The target is ribosomal RNA large subunit methyltransferase J from Bacteriovoracales.

Target sequence: MERLDKLLVDRGLVDTRSKAQQLIEEGVVLVDGIVVSKASLRTDSEDIVVNKKNIYVGRGAHKIEGALEDFQVDPAGMIVADVGASTGGFTEFVLEKGASKVFAIDVGHDQLAPKLREDDRVVNMEGTNIRELDSMNGTCDLAVVDLSFISLKLVLENILALLKDSGEAIVLIKPQFEVGKKNLNKQGVCKDQKVIEDTILDLYRWSNTMNYFIKGFSFCHIKGKTGNQEYFFHYDRKLSTHGITEMDLLNILENGQ

Starting nanobody, numbered sequentially along the chain: DVQLVESGGGLVQAGGSLRLSCAASGFTLSSHNFYWGRQAPGKGREWVSFIDNEFNVTAYASSVKGRFTISRDNAKNTLYLQMNNLKPEDTALYYCAKQLNKGDSGDGFSWGQGTQVTVSS

Predicted structure:
């Protein structure tokens, strides 16, 4: 009898215990044909299956899945910029949903998963700083954005410039990279909900002063790696419908969407 | 037998123009995404421009924006970089690269040998 997360690694089904715990939590591990969500389950079962159709290269796939549902955005046929691509979770998910081309943009190197680097629909733009990239002829229908260690205020103009006039952006808000360092605990988590909400409101107001049109706001359905609650803004390149009001934003924050 | 061969470099005065070529053999140009990169003496490799395989979406480093134009001619299986209003800072070895895909040997990029561009003041 052994812990399920350790057993997954010992049997070579998953590379690390951290990844095993993540997959079990995500509900893709079956023991004797039954989904198990408890990584500490002790078993000696010979019938353990990881449902590989739902294994993504990174946690981002589940973040963007929720946002696409919340904002009712269908990436089928779209040209997508994945800004902050990392291992390619956003890239992989939008491709699964029928995106025709994804530009995987990241300052890092050799992070994009091999299967995505080899995919004809993926343009590997690792080693690219979004602040140093021109507008790519304003070709993209959609930008999906997951950036770390930088304020959105520094990059949003460059991101929106990638879009067609009818284009949209789904932008992950990570409060830990927007608040001051003194608002973070040792693990880099901001626990003060008032500070978080003030930060989101500040980004909203700043966006309006810059004429960056926000048409939606939602909670990210999963937490970041360090347990931070994350959020999404849904931007239009040019406002095609009514944008959300400050009161709409505050109501969503209060009600937890 | 897959090759990328750059040409068109040389010595030019500041303000002048050059057109670089990257001839591809052993594969069709339209099946891959392409880059131009450069490396100045004593500096690291720097990306310059990009073009995708299908939609002719182009991107440029801010240092060359408005001066350089990437293009391709699928009938000649050749990638181009038109460089106008050249500055001494553009002096570098220029190379083209194709993004490798599932049918290729290895991963990442396949680079050419490069062509030297020298811009005198």
């Amino acid at each position: 009898m052994e812990r399920l997360d350790k057993l997954l690694v010992d049997r070579g089904l998953v590379d690390t215990r951290s990844k095993a715990q993540q997959l079990i939590e995500e509900g893709v591990v079956l023991v004797d044909g039954i989904v198990v969500s408890k990584a500490s389950l002790r078993t000696d079962s010979e019938d353990i299956v990881v449902n590989k159709k739902n294994i993504y290269v990174g946690r981002g796939a589940h973040k963007i899945e929720g946002a696409l549902e919340d904002f009712q955005v269908d990436p089928a046929g779209m040209i997508v910029a994945d800004v902050g691509a990392s291992t390619g979770g956003f890239t992989e998910f939008v491709l699964e949903k029928g995106a025709s081309k994804v530009f995987a943009i990241d300052v890092g190197h050799d992070q994009l998963a091999p299967k995505l680097r080899e995919d004809d629909r993926v343009v590997n733009m690792e080693g690219t700083n979004i602040r140093e990239l021109d507008s790519m002829n304003g070709t993209c229908d959609l930008a999906v954005v997951d950036l770390s260690f930088i304020s959105l205020k520094l990059v949003l103009e460059n991101i929106l410039a990638l879009l067609k006039d009818s284009g949209e952006a789904i932008v992950l808000i990570k409060p830990q990279f927007e608040v001051g360092k003194k608002n973070l605990n040792k693990q880099g988590v901001c626990k003060d909900q008032k500070v978080i909400e003030d930060t989101i409101l500040d980004l909203y107001r700043w966006s309006n002063t810059m004429n960056y049109f926000i048409k939606g706001f939602s909670f990210c359905h999963i937490k970041g790696k360090t347990g931070n609650q994350e959020y999404f803004f849904h931007y239009d390149r040019k406002l095609s419908t009514h944008g959300i009001t400050e009161m709409d934003l505050l109501n969503i924050l209060e009600n937890g969407q | 037998d897959v090759q990328l061969v750059e040409s068109g470099g040389g010595l030019v005065q500041a303000g002048g123009s050059l057109r670089l070529s990257c001839a591809a053999s052993g594969f069709t140009l339209s099946s891959h995404n392409f880059y131009w990169g450069r490396q100045a003496p004593g500096k690291g490799r720097e990306w310059v421009s990009f073009i995708d395989n299908e939609f002719n979406v182009t991107a440029y480093a801010s240092s060359v924006k408005g001066r350089f134009t990437i293009s391709r001619d699928n009938a000649k299986n050749t990638l181009y970089l038109q460089m106008n209003n050249l500055k001494p800072e553009d002096t570098a070895l220029y190379y083209c690269a194709k993004q490798l895909n599932k049918g290729d040997s290895g991963d990442g990029f396949s680079w050419g040998q490069g062509t030297q561009v020298t811009v005198s003041s």

All structures and binding outcomes here are computed by a model rather than measured.

## Candidate 1: lysine at 52

With lysine in place of Asp52, in the nanobody's CDR2, the predicted effect on binding is detrimental. Asp52 forms a salt bridge with the target's Lys101, and the candidate cannot be placed on the target with confidence. The replacement probably turns an attraction into a repulsion between positive charges. The starting design remains the parent, the best design so far and the one on which the next replacement is made.

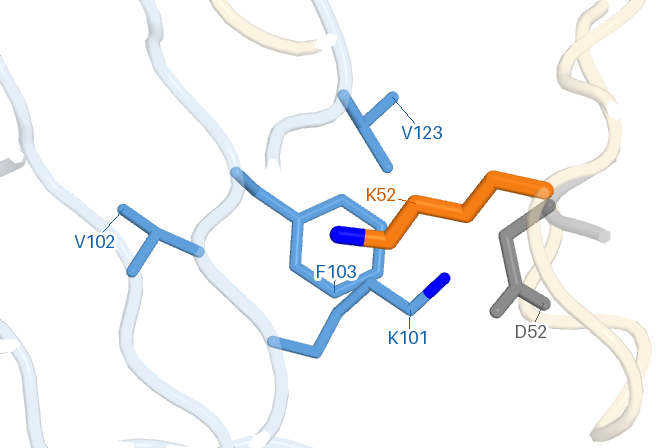
Lysine (orange) in place of Asp52 (gray), laid onto the parent's pose, with target residues Lys101, Phe103 and Val123 in blue. These views use one predicted model apiece and draw its polar contacts as dashes; the description keeps to bonds found in a majority of the models.

## Candidate 2: histidine at 57

The candidate with histidine in place of Val57, also in CDR2, is predicted to bind worse than the parent. Valine rests against the target's Phe103 and Thr139, while histidine yields no reliable bound structure. Its larger, more polar ring may fit poorly where a compact hydrophobic group meets an aromatic one. Val57 stays.

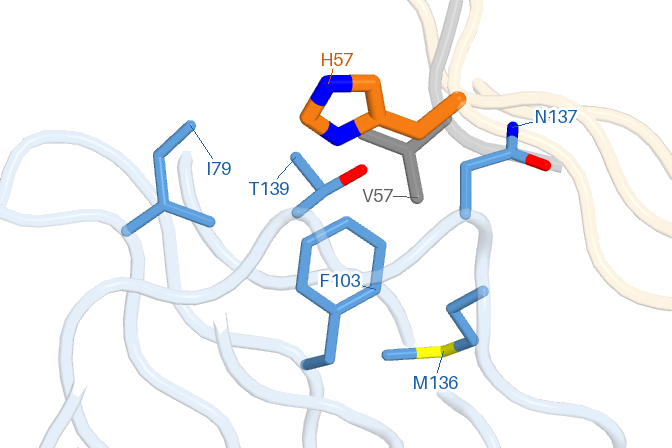
Histidine in place of Val57, overlaid on the parent's pose near target residues Phe103, Met136 and Thr139.

## Candidate 3: asparagine at 52

With asparagine in place of Asp52, predicted affinity goes down sharply, and the candidate is set aside. Asparagine is nearly the same size as aspartate and can still form hydrogen bonds, but it cannot make the salt bridge to the target's Lys101. No dependable complex emerges, although so large a loss from so small a change suggests that the negative charge itself matters.

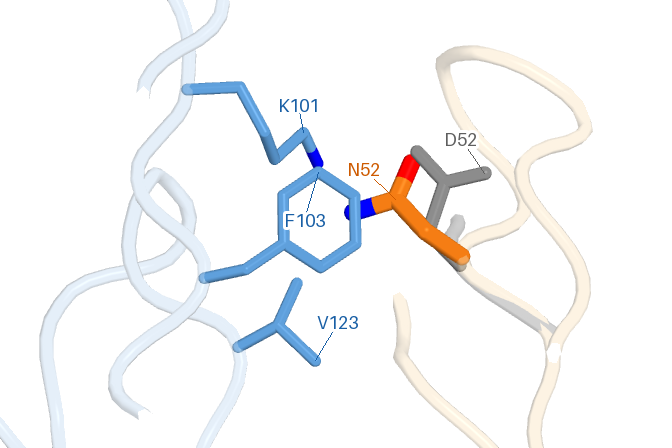
Asparagine in place of Asp52, overlaid on the parent's pose with target residues Lys101, Phe103 and Val123.

## Candidate 4: leucine at 58

For leucine in place of Thr58, in CDR2, the prediction is weaker binding. In this parent, threonine forms a hydrogen bond with Asn137 in a target loop. The candidate's placement is uncertain, so the cause is too, but a bulkier, wholly hydrophobic side chain may sit badly beside that polar residue. The parent keeps Thr58.

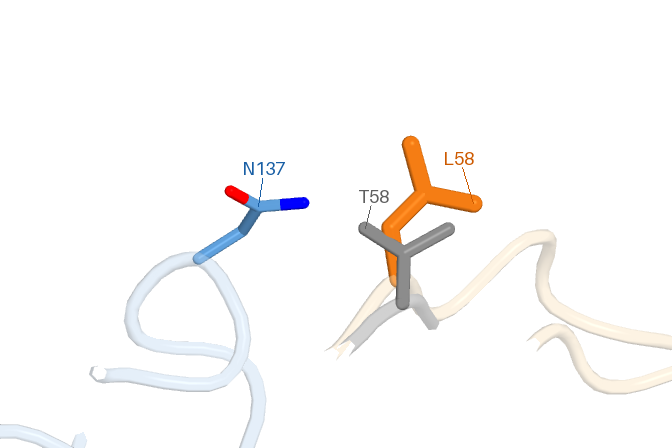
Leucine in place of Thr58, beside the target's Asn137.

## Candidate 5: valine at 99

The computed effect of valine in place of Gln99, in CDR3, is strongly detrimental. Glutamine forms hydrogen bonds with the target backbone at Arg117, Val122 and Asn124. Valine is shorter and has no polar side-chain group, which probably explains why the candidate finds no convincing position on the target. Gln99 is retained.

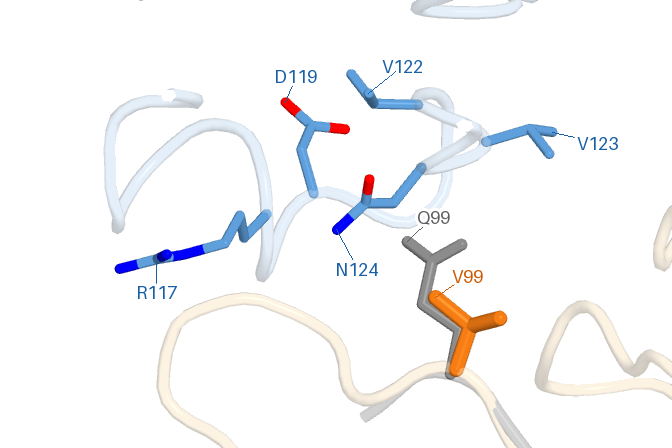
Valine in place of Gln99, laid onto the parent's pose among target residues Arg117, Val122 and Asn124.

## Candidate 6: threonine at 52

Compared with the parent, the candidate with threonine in place of Asp52 is modelled as a weaker binder and is dropped. Its contacts cannot be read reliably, but a hydroxyl cannot reproduce the salt bridge to the target's Lys101. Lysine, asparagine and threonine all remove the negative charge, making that the likeliest common cause of their losses.

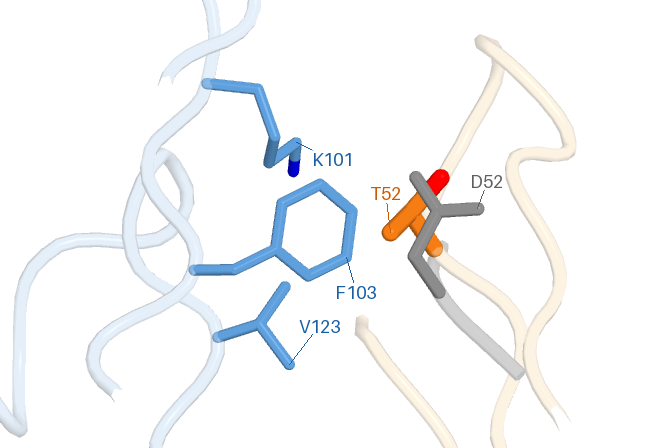
Threonine in place of Asp52, with target residues Lys101, Phe103 and Val123.

## Candidate 7: glycine at 100

With glycine in place of Leu100, in CDR3, predicted affinity goes up. Leucine only grazes Arg117 and Glu118 in a target helix, and glycine does no more. The difference appears farther along the nanobody's loop, where the backbone of Gly106 gains a hydrogen bond to the target's Arg117. Glycine allows backbone angles that other residues resist, so it may let the loop settle more favorably. This candidate becomes the parent.

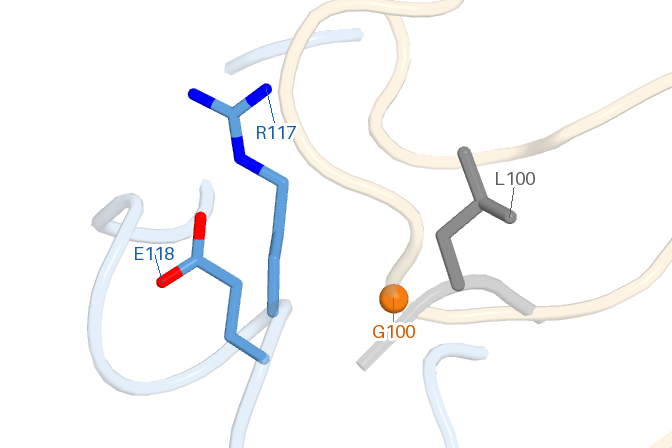
Glycine in place of Leu100, near the target's Arg117 and Glu118.

## Candidate 8: lysine at 59

For lysine in place of Ala59, in CDR2, the computed verdict is far worse binding. Alanine's methyl group lies against the target's Met136, whereas the lysine candidate has no trustworthy bound arrangement. A long, charged side chain probably crowds this hydrophobic spot and is costly to shield from water. Ala59 stays.

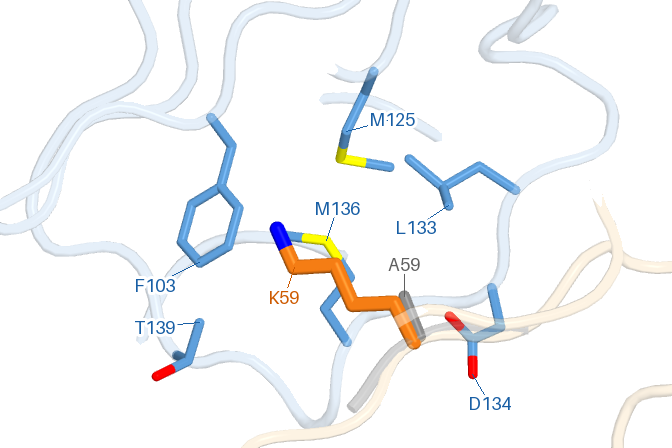
Lysine in place of Ala59, overlaid on the parent's pose among target residues Phe103, Met125, Leu133 and Met136.

## Candidate 9: arginine at 33

Arginine in place of Asn33, in CDR1, has a strongly detrimental effect on predicted binding. Asparagine forms a hydrogen bond with the backbone of the target's Val122, and with arginine the complex is too uncertain to interpret. Arginine can also donate hydrogen bonds, but it may be too long for a gap that a short amide spans. The parent is unchanged.

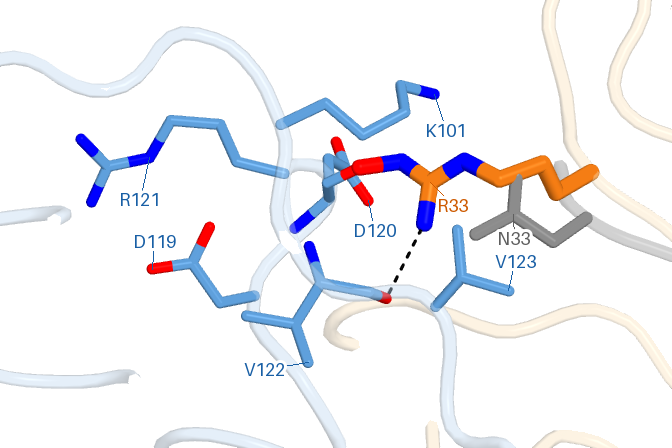
Arginine in place of Asn33, with target residues Asp120, Arg121, Val122 and Val123.

## Candidate 10: aspartate at 35

The candidate with aspartate in place of Tyr35, in CDR1, is predicted to bind far worse than the parent and is not kept. Tyrosine lies against Val123 and Asn124 on a target strand and forms a hydrogen bond with the Asn124 backbone. Aspartate gives no reliable complex. The loss could reflect the missing tyrosine contacts or the cost of burying a charge against the strand, and this candidate alone cannot separate the two.

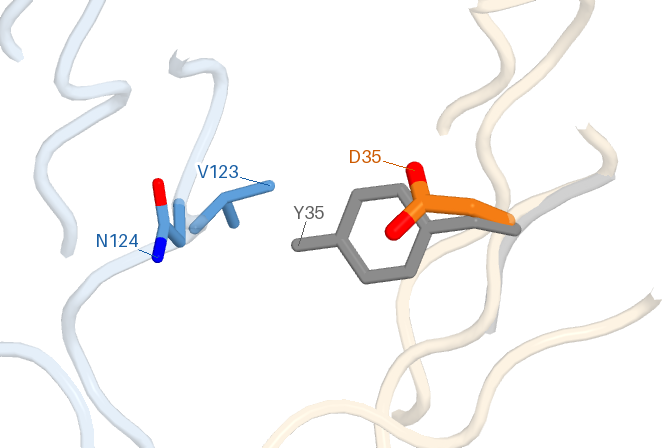
Aspartate in place of Tyr35, laid onto the parent's pose beside the target's Val123 and Asn124.

## Candidate 11: serine at 58

With serine in place of Thr58, predicted affinity holds steady. In the current parent, threonine only brushes the target's Met136 and Asn137, and serine keeps a faint contact with Met136. The position seems to contribute little directly, so the earlier loss with leucine may owe more to bulk or hydrophobicity than to a missing hydrogen bond. Thr58 is carried forward.

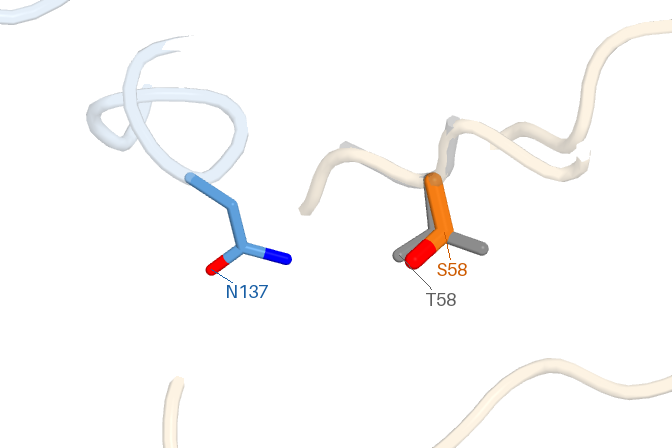
Serine in place of Thr58, beside the target's Asn137.

## Candidate 12: leucine at 50

For leucine in place of Phe50, in CDR2, the prediction is far stronger binding. Phenylalanine presses against the target's Phe103, Val123, Met125 and Met136. Leucine keeps only the contacts with Val123 and Met125, while the nanobody's Asp52 now reaches the target's Phe103.

Touching more residues does not always mean fitting better. The rigid ring may overfill this hydrophobic patch, with the smaller, more flexible leucine letting its neighbors settle closer. This candidate becomes the parent, carrying both Gly100 and Leu50.

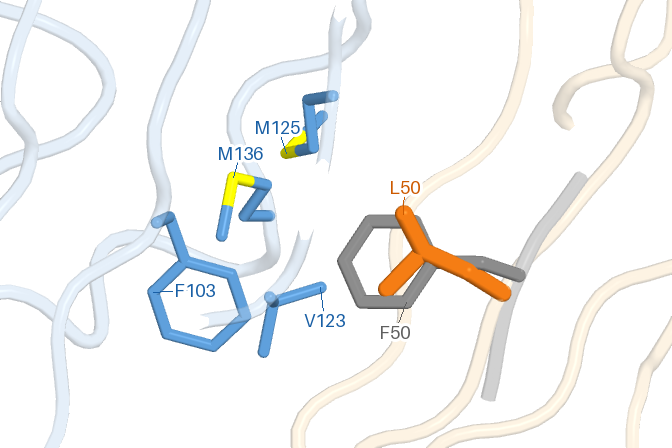
Leucine in place of Phe50, with target residues Phe103, Val123, Met125 and Met136.

## Candidate 13: valine at 35

The modelled effect of valine in place of Tyr35 is neutral. Tyrosine's packing and hydrogen bond at the target's Asn124 disappear, and valine makes no lasting target contact. The backbone of the nanobody's Asp107 gains a hydrogen bond to Asn124, which may compensate. Tyrosine is thus dispensable in this parent, suggesting that aspartate's earlier problem lies mainly in its charge. With nothing gained overall, Tyr35 stays.

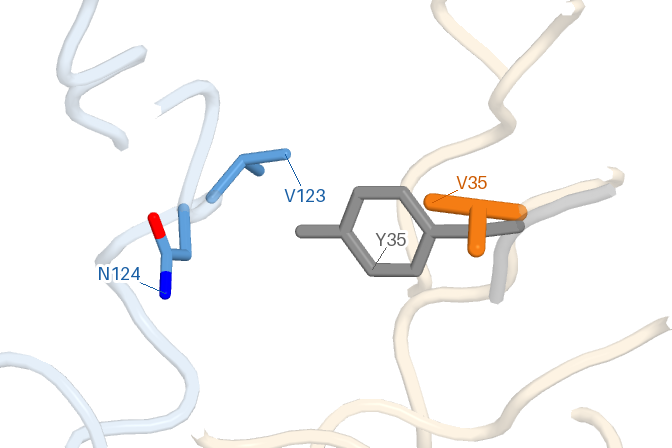
Valine in place of Tyr35, near the target's Val123 and Asn124.

## Candidate 14: valine at 99 again

With valine in place of Gln99, now alongside Gly100 and Leu50, predicted affinity goes down steeply. Glutamine bonds to the target backbone at Arg117, Val122 and Asn124 and also rests against Val123 and Asn124. Valine retains only a glancing contact with Arg117. A large loss in two different parents supports the inference that this site needs glutamine's reach and polar tip, and Gln99 remains.

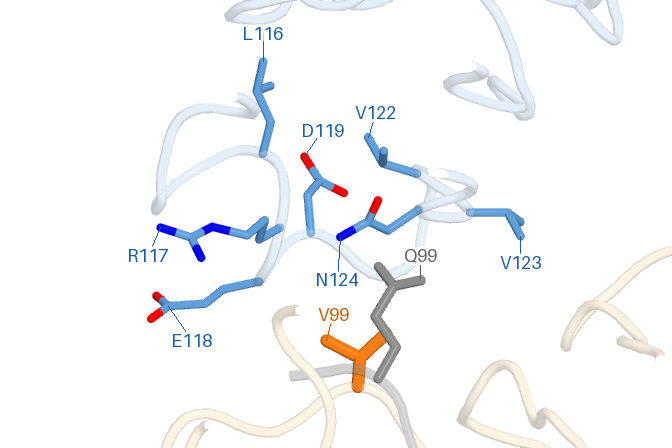
Valine in place of Gln99, with target residues Arg117, Val122, Val123 and Asn124.

## Candidate 15: leucine at 55

The candidate with leucine in place of Phe55, in CDR2, is judged about equivalent to the parent in predicted binding. Phenylalanine lies against the target's Ile79, Ser100 and Lys101. Leucine keeps Ile79 and Lys101, while the nanobody's Asp52 loses its contact with the target's Phe103. A smaller hydrophobic group appears sufficient here, and the Asp52 contact with Phe103 seems unlikely to explain the gain from Leu50 by itself. The parent keeps Phe55.

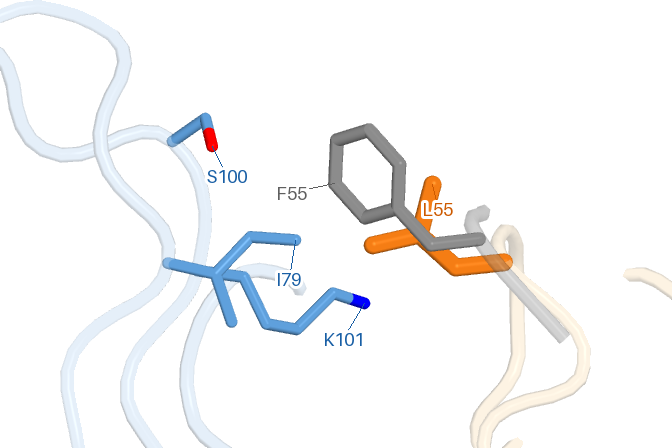
Leucine in place of Phe55, with target residues Ile79, Ser100 and Lys101.

## Candidate 16: tyrosine at 55

For tyrosine in place of Phe55, the prediction is no appreciable difference. Tyrosine covers the same target residues, Ile79, Ser100 and Lys101, and its hydroxyl adds no hydrogen bond to the target. Together with the leucine result, this suggests that the position mainly supplies nonpolar surface and tolerates several shapes. The replacement is not adopted.

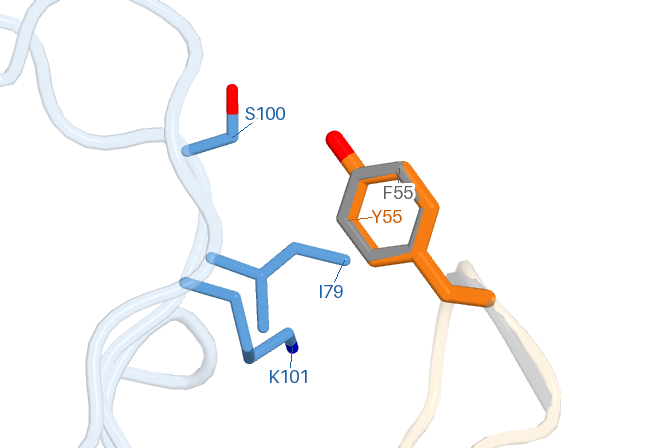
Tyrosine in place of Phe55, with target residues Ile79, Ser100 and Lys101.

## Candidate 17: methionine at 34

The predicted effect of methionine in place of Phe34, in CDR1, is favorable. Neither residue makes sustained contact with the target, but the nanobody's nearby His32 gains a hydrogen bond to the target's Asp120. This position usually points into a nanobody's core, so a flexible methionine may alter how CDR1 is supported and presented. The contacts do not establish that mechanism. Met34 is kept.

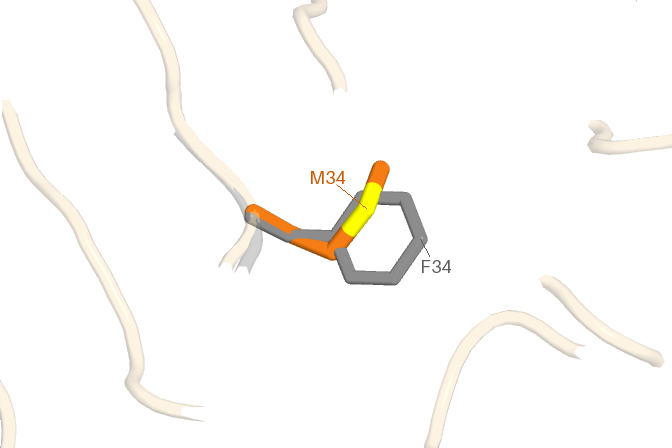
Methionine in place of Phe34, with no target residue close enough to be drawn.

## The resulting design

The best design overall is candidate 17, with methionine in place of Phe34, leucine in place of Phe50 and glycine in place of Leu100. It is predicted to bind far better than the starting nanobody, and its interface is modelled with confidence.

Final sequence: DVQLVESGGGLVQAGGSLRLSCAASGFTLSSHNMYWGRQAPGKGREWVSLIDNEFNVTAYASSVKGRFTISRDNAKNTLYLQMNNLKPEDTALYYCAKQGNKGDSGDGFSWGQGTQVTVSS

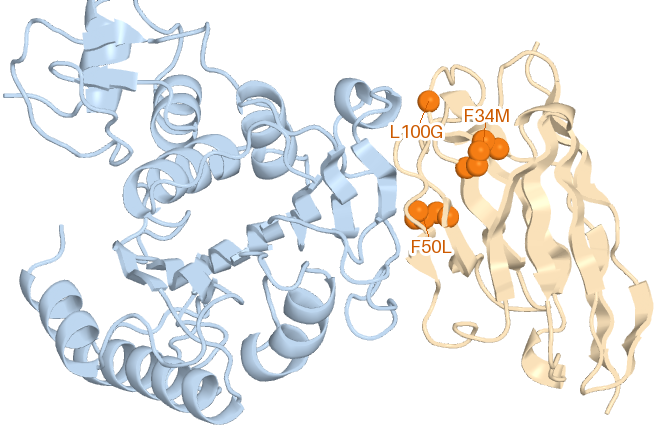
The final complex, with the target in pale blue, the nanobody in pale orange and the side chains that differ from the start as orange spheres.

## What the predictions favor

The predictions favor well-matched polar groups around a hydrophobic patch. On the nanobody, that means a negative charge at 52 for the target's Lys101, a long amide at 99 for the target backbone at Arg117, Val122 and Asn124, and a short amide at 33 for the backbone around Val122. The target's Phe103, Val123, Met125 and Met136 are best met by modest hydrophobic side chains: Leu50, Val57 and Ala59. The nanobody's framework residues Trp47, Tyr60, Ser62 and Lys65 also contact the target between Met125 and Asp134, though no replacement tests them.

Glycine at 100 and methionine at 34 are favored too, apparently through their effects on neighboring loop residues. There is latitude at 55 for phenylalanine, leucine or tyrosine, at 58 for threonine or serine, and at 35 for tyrosine or valine. The predictions argue against neutralizing or reversing the charge at 52, putting a short nonpolar residue at 99, or returning to phenylalanine at 50. They also disfavor histidine at 57, leucine at 58, aspartate at 35 and long, positively charged side chains at 33 or 59.